# Designing a minibinder against a Bacteroidales SGNH hydrolase-type esterase domain

The surface this binder covers is made of loops and short stretches of helix, displaying histidines, arginines, asparagines, threonines and a tryptophan. It belongs to an SGNH hydrolase-type esterase domain-containing protein from Bacteroidales. All structures and binding changes here are computed, and none is confirmed by measurement.

Target: MMEKWPYPEFYGQIIYRNHRQIAVIEFTKLQKLLYNVTVCYYFITFAMQCFQEIFDNMRKFILILLIISSTLSMYAQSDSKSIYRIGVIGDSYVKNHREPIEYTWHYKFAKKHGMKYYNYGRNGNCVSIDLKTWGPSMVNRYKEMNDSLDIVVVVAGHNDATRMDSTISIDLYRDKCTELCKGLIEKYPQSYIFWFTPWANTSPGFEKVVRTTKEVCGSMGIPVFDSYHNSNIFALSDQFRDIYFQGGKSDHAHLNNKGHDRFLPVAENFIMQYISLDNTRLK

Starting binder: MLEDVSFEELEKLMKEMIKIVDLKDNQSPKAMAALDKVALEFLKKAYAYVLANKDDPKKKQKLKKFLKKHQDLFFGSSMLQYNFVIKKIKS

Structure prediction before any mutation:
């Protein structure tokens, strides 16, 4: 039931004379105004809190993105400049003959230490002479190797040794070994250079090549690993070759996967006694 | 057991070896495995030819010249087997 307001026709004068009725009307308007102001105040406060939360989350998100971007930039810069590069030049000891290059001790060494690997192996190749079938000598092709190698490894002499005192004299081998060593030092004056000799072999040319390689490299400060005498690769044993060489008993040259795994710690220990790797350059 | 190996059979096997080393991928594992197989068969038959013609210096000298003409096709273990056959021609 809506009560009709019983105001007379002279309501303006009654309003002035009846301050209680005017105060009641103004009080009701004041309550609505106060309610509306209070509601607006809570909406503004709520909106400000939401805006602050959004801003704080945006700041956290931007900071996380900056950290991620900085980390990715440091990683990309490290990957592009700080990766060690190892290049290996040689014959079928490097190319790995009829088995995958990934089985070689030098590939496994590079992978273990987070290095970029460059294979310059060529089956049948000699240090000292060009062959039509097996390509230019190592002396005539080493200049094609990457200019930015940190570590250079030569694994060579087997195919020169099998031709010793036939198409290759020891004097020719000495001269060409000297030329290769000098050329590698000139090309890589800041790099570490190593030479690994062939395994032990009953052919008389092998001991001559190993001795001469050690003499030449030693005169220039190039470390030589004497695979002939001190490798723990028993290449003169038929039983050993049957287990550790690709062609078994008849193979006097080519380690299989097991043979490479056996030689890896020997070669690693030799190389690493000359090198202290910077951990910021490892992958 | 005692095979009468003809010189034409040796020439055929040598042509197979030359085909392999003339491939674009002659440095591949597959090419090297094929070469090892043919080289081993060739050298076994070359030795059989030496034994069968022990008393025929002209045939042994022909084989020696043929082997020396193609000596670059042998490396690693096949080179040592090649050297063994060359040595037996002289005896």

Residues numbered up to 91 below are the binder's, and higher numbers are the target's. Each candidate is compared with the working design, the best so far.

## Glutamate in place of Gln27, arginine in place of Asp36

Loop residue Gln27 packs against Arg122 and hydrogen-bonds to Asn123. Asp36, in helix 2, bonds to His97 and forms a salt bridge with Arg98. Predicted binding after these mutations deteriorates sharply. No reliable pose emerges, though Arg36 may repel Arg98.

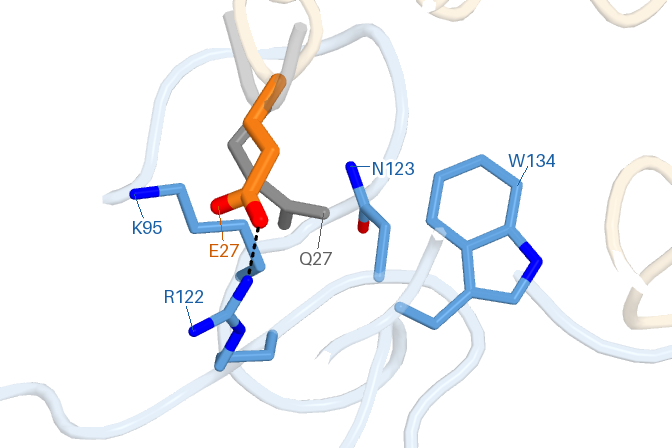
Glutamate in place of Gln27 near Arg122 and Asn123, with the old side chain gray, the new orange and target residues blue. Only one of the repeated predictions is pictured each time, with dashes for its possible hydrogen bonds; the discussion ignores those that don't recur across predictions.

## Glutamate in place of Asp72, phenylalanine in place of Gly76

Asp72, in helix 3, bonds through its backbone to Trp134, while loop residue Gly76 only grazes Asn159 and its surroundings. Bearing both mutations, the binder has about the same predicted strength. Glu72 pairs with Arg163 and Phe76 lies against His97 and Trp134, but Leu73 leaves Thr133, perhaps offsetting those gains.

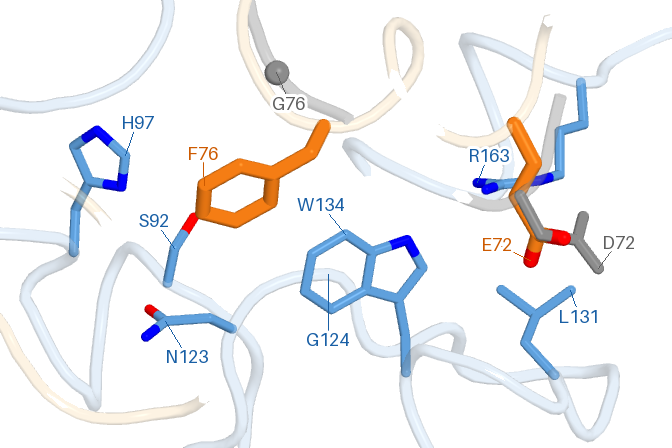
Glutamate and phenylalanine in place of Asp72 and Gly76, with Trp134 and Arg163.

## Serine in place of Pro29, tyrosine in place of Phe75

Pro29, in helix 2, rests on Arg98. Loop residue Phe75 fills a patch lined by His97, Asn123, Gly124 and Trp134. Here predicted binding goes up, and this becomes the working design. Ser29 bonds to the Glu99 backbone and Tyr75 to His97. Either new hydroxyl could be responsible.

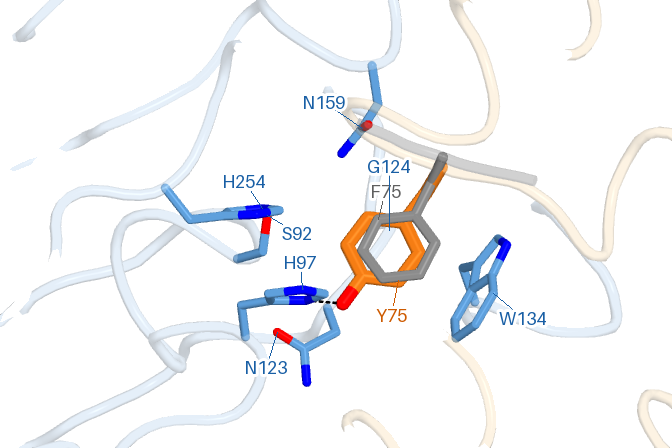
Tyrosine in place of Phe75, with His97 and Trp134.

## Arginine in place of Gln27, phenylalanine in place of Asp72

Gln27 holds Asn123, and Asp72 now bonds to both Thr133 and Trp134. When these mutations enter the working design, predicted binding declines steeply. The complex cannot be modelled confidently, so the cause is uncertain, although phenylalanine has no side-chain hydrogen bond to offer.

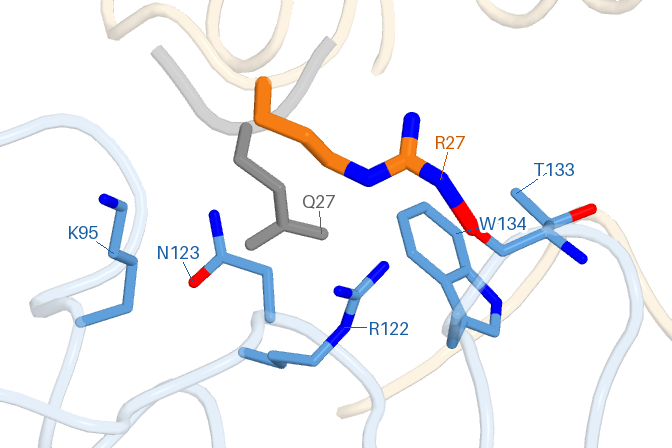
Arginine in place of Gln27, with Arg122 and Asn123.

## Aspartate in place of Gln27, glutamate in place of Tyr75

Gln27 bonds to Asn123, and Tyr75 lies between His97 and Trp134. What this pair does is leave predicted binding roughly as it was. Asp27 keeps the Asn123 bonds and adds a salt bridge to Lys95, while Glu75 touches only Gly124 and Trp134. Either the bridge compensates or the ring contributes little.

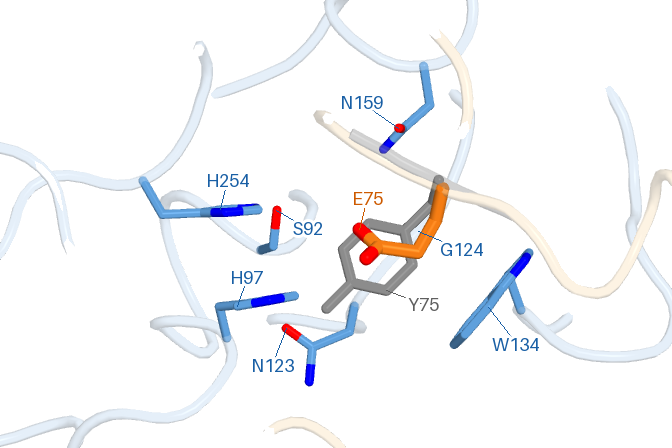
Glutamate in place of Tyr75, with Gly124 and Trp134.

## Threonine in place of Asp72, tyrosine in place of Asn83

Asp72 engages Thr133 and Trp134, while Asn83, in helix 4, bonds to the Thr162 backbone. The takeaway is that predicted binding deteriorates severely. Both polar contacts may suffer, but no trustworthy pose shows how.

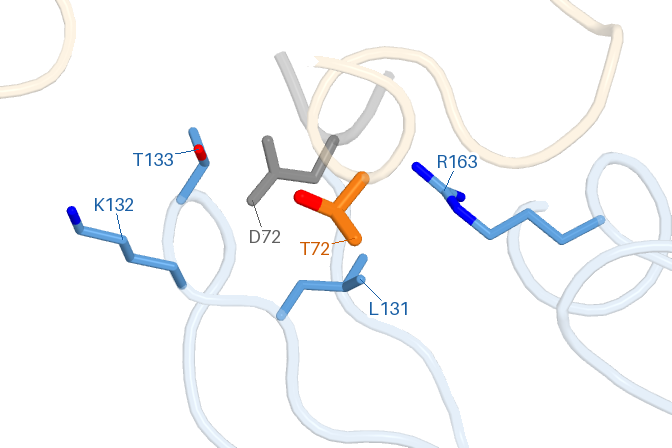
Threonine in place of Asp72 near Thr133, overlaid on the earlier design's pose.

## Threonine in place of Ser28, serine in place of Leu80

Loop residue Ser28 brushes His97, and Leu80, in helix 4, packs on Thr162 and His252. Computed binding after these mutations weakens. Thr28 stays peripheral, while Ser80 trades packing for a hydrogen bond to His252. The binder shifts and loses bonds at Asp72 and Phe74, suggesting that leucine's bulk helps seat it.

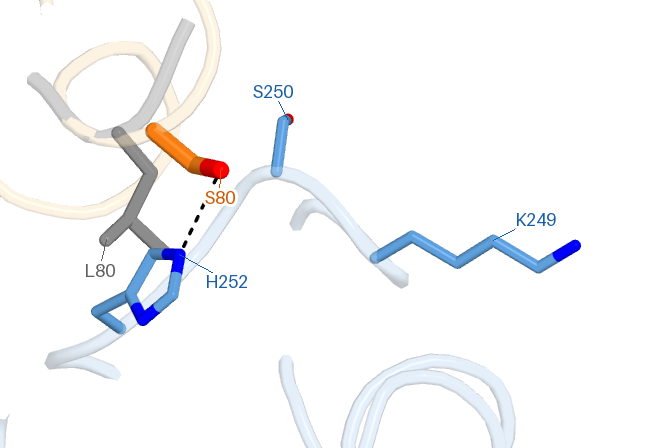
Serine in place of Leu80 near His252, with the old binder overlaid on the new pose.

## Serine in place of Gln27, leucine in place of Ser77

Gln27 grips Asn123, and Ser77, in helix 4, bonds to Asp251 and the His252 backbone. With both mutations, the binder is predicted to bind far less strongly. Ser27 hardly reaches Asn123, and Leu77 merely packs against Gly247 and Asp251. Losing hydrogen bonds at both sites is the likely cost.

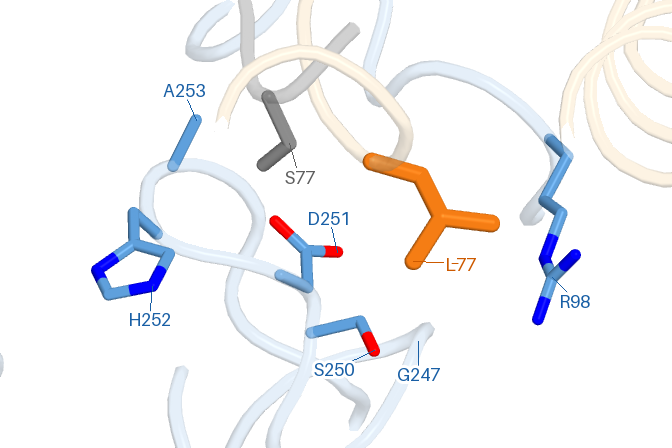
Leucine in place of Ser77, with Asp251 and His252.

## Lysine in place of Gln27, phenylalanine in place of Asp72

Gln27 and Asp72 supply bonds to Asn123, Thr133 and Trp134. Modelled binding goes down markedly. Lys27 makes only glancing contact, possibly repelled by Lys95 and Arg122. Phe72 keeps the backbone bond to Trp134 but loses Thr133.

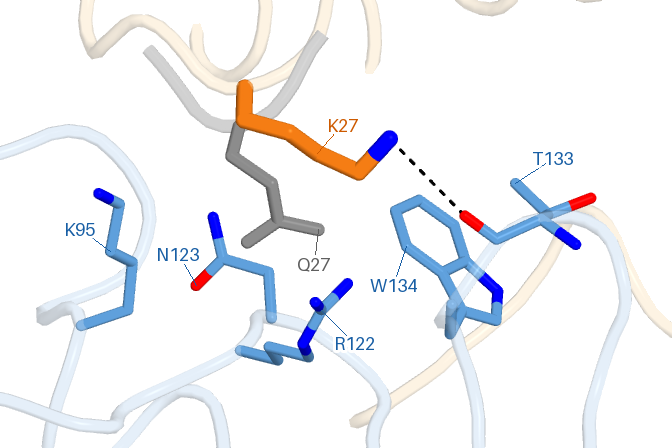
Lysine in place of Gln27, with Lys95 and Asn123.

## Isoleucine in place of Ser29, phenylalanine in place of Leu73

Ser29 touches Arg98 and bonds to the Glu99 backbone, while Leu73, in helix 3, rests on Thr133. When these mutations are introduced, predicted binding declines. Ile29 packs from Arg98 to Pro100 without that bond, and Phe73 finds no stable contact. Gln27 and Asp72 also lose bonds, so the disturbance apparently spreads.

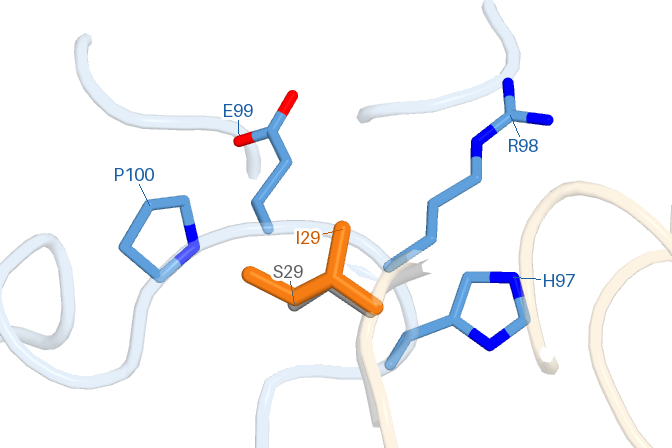
Isoleucine in place of Ser29, with Arg98, Glu99 and Pro100.

## Alanine in place of Tyr75, aspartate in place of Ser77

Tyr75 covers the His97–Trp134 patch, and Ser77 bonds to Asp251 and His252. These mutations boost predicted binding, and both enter the working design. Ala75 touches only Trp134. Asp77 bonds to both the backbone and side chain of His252, despite the like charge of nearby Asp251. Asp72 now lies more extensively against Leu131, Lys132 and Thr133. Removing the ring may allow closer seating, but neither mutation is tested alone.

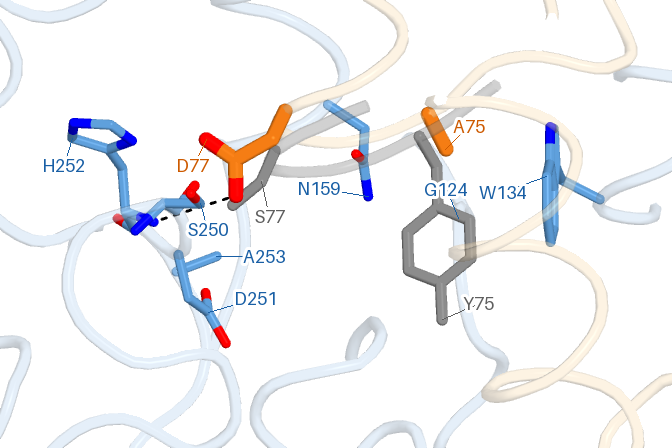
Alanine and aspartate in place of Tyr75 and Ser77, with Trp134, Asp251 and His252.

## Glutamate in place of Asp72, glycine in place of Asp77

Asp72 lines the loop from Leu131 to Trp134, and Asp77 holds His252. The prediction is that binding deteriorates greatly. Glu72 preserves most of its predecessor's contacts, whereas Gly77 gives up His252, making that the likelier cause. Glycine may also loosen helix 4.

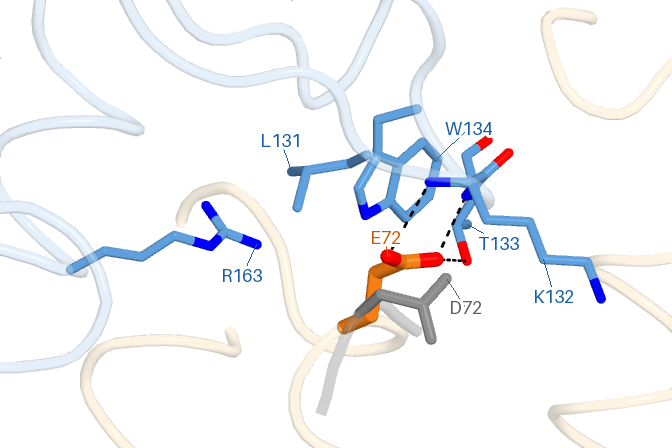
Glutamate in place of Asp72, with Thr133 and Trp134.

## Asparagine in place of Gln27, phenylalanine in place of Gly76

Gln27 contacts Arg122 and Asn123, while Gly76 bonds through its backbone to Asn159. Predicted binding after these mutations remains comparable. Asn27, also an amide, keeps most of the Asn123 bonding. Phe76 gives up Asn159 and occupies the patch Tyr75 vacated, apparently an even trade.

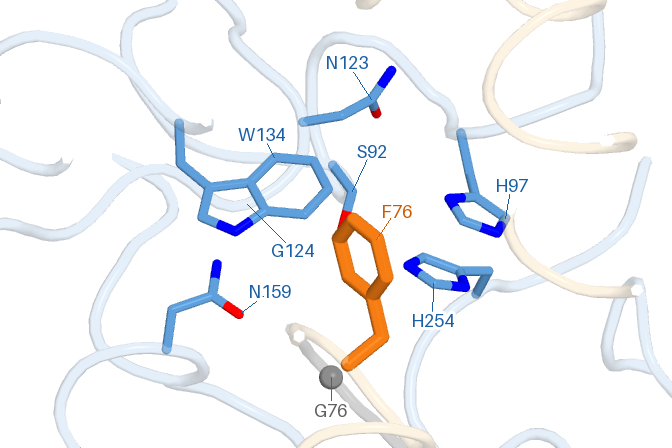
Phenylalanine in place of Gly76, with His97, Trp134 and Asn159.

## Glutamate in place of Asp72, phenylalanine in place of Gly76

Asp72 bonds to Thr133 and Trp134, and Gly76 to Asn159. Bearing these mutations, the current binder has essentially unchanged predicted strength. Glu72 retains its hold on the loop, and Phe76 again fills the patch. This tolerance of Glu72 supports the inference that Gly77 caused the earlier drop.

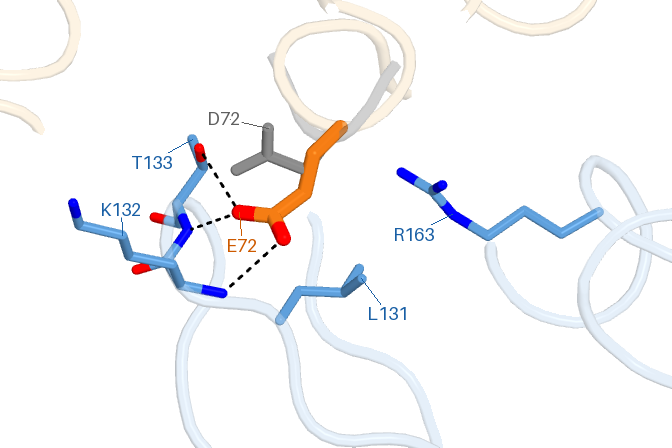
Glutamate in place of Asp72, with Lys132 and Thr133.

## Leucine in place of Met32, asparagine in place of Ala75

Met32, in helix 2, spans His97, Arg98, Asn123 and Trp134, and Ala75 touches Trp134. Expected binding goes down sharply. Leu32 misses Arg98, Asn75 reaches Gly124, and the bonds from Asp36 to His97 and Gly76 to Asn159 disappear. Branched leucine may fit less well than flexible methionine, though Asn75 could contribute.

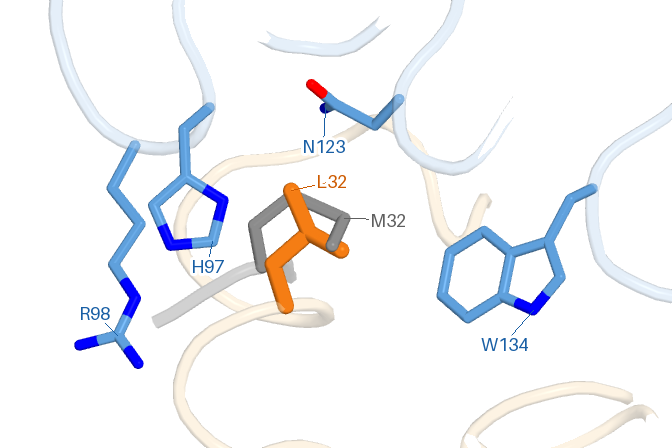
Leucine in place of Met32, with His97, Arg98 and Trp134.

## Aspartate in place of Phe74, leucine in place of Ala75

Loop residue Phe74 bonds through its backbone to Trp134 and Arg163, and Ala75 sits against Trp134. When these mutations are introduced, predicted binding declines drastically. Asp74 only skims the target, Leu75 has no lasting contact, and Asp72 loses bonds to Thr133. The binder's loop probably changes shape.

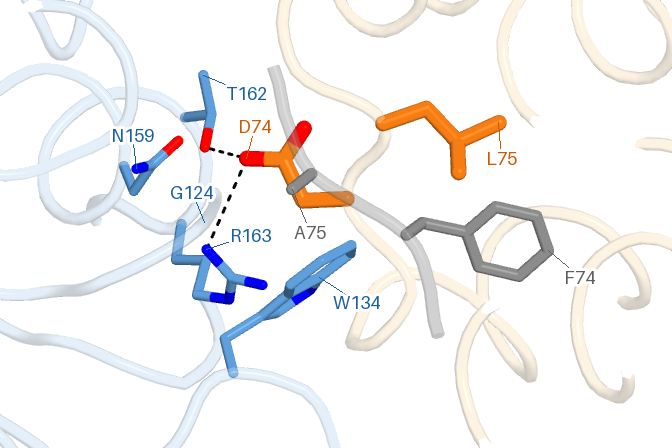
Aspartate and leucine in place of Phe74 and Ala75, with Trp134 and Arg163.

## The best design

The best design carries serine in place of Pro29, alanine in place of Phe75 and aspartate in place of Ser77. It is predicted to bind far better than the starting binder, with a confidently modelled interface.

Final binder: MLEDVSFEELEKLMKEMIKIVDLKDNQSSKAMAALDKVALEFLKKAYAYVLANKDDPKKKQKLKKFLKKHQDLFAGDSMLQYNFVIKKIKS

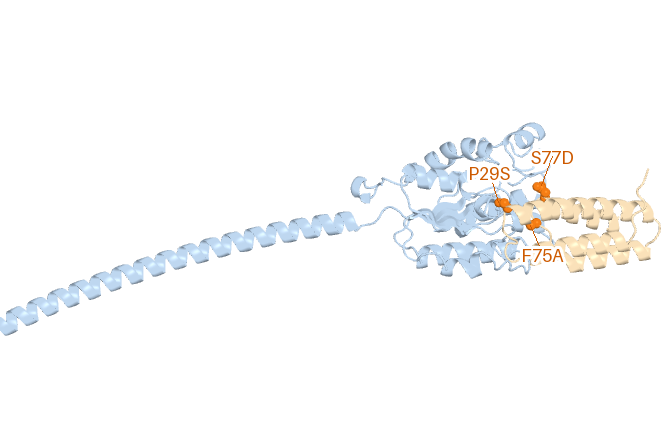
The final complex, target pale blue and binder pale orange, with side chains that differ from the start as orange spheres.

## What this target wants

The predictions favor well-placed hydrogen bonds over added bulk, although every lesson comes from paired mutations. Binder position 27 should engage the target's Asn123, as glutamine, asparagine and aspartate do. Position 72 suits an acid against the Thr133 loop, and position 77 suits aspartate facing His252. Serine at 29 and Asp36 serve the region around Arg98.

Met32, Leu73 and Leu80 provide packing worth keeping, while Phe74 and Asn83 contribute hydrogen bonds. Position 75 can be as small as alanine, and phenylalanine at 76 brings no evident gain.

Candidates fare poorly in the predictions when they carry serine, glutamate or a positive charge at 27, arginine at 36, phenylalanine or threonine at 72, aspartate at 74, asparagine or leucine at 75, or leucine or glycine at 77.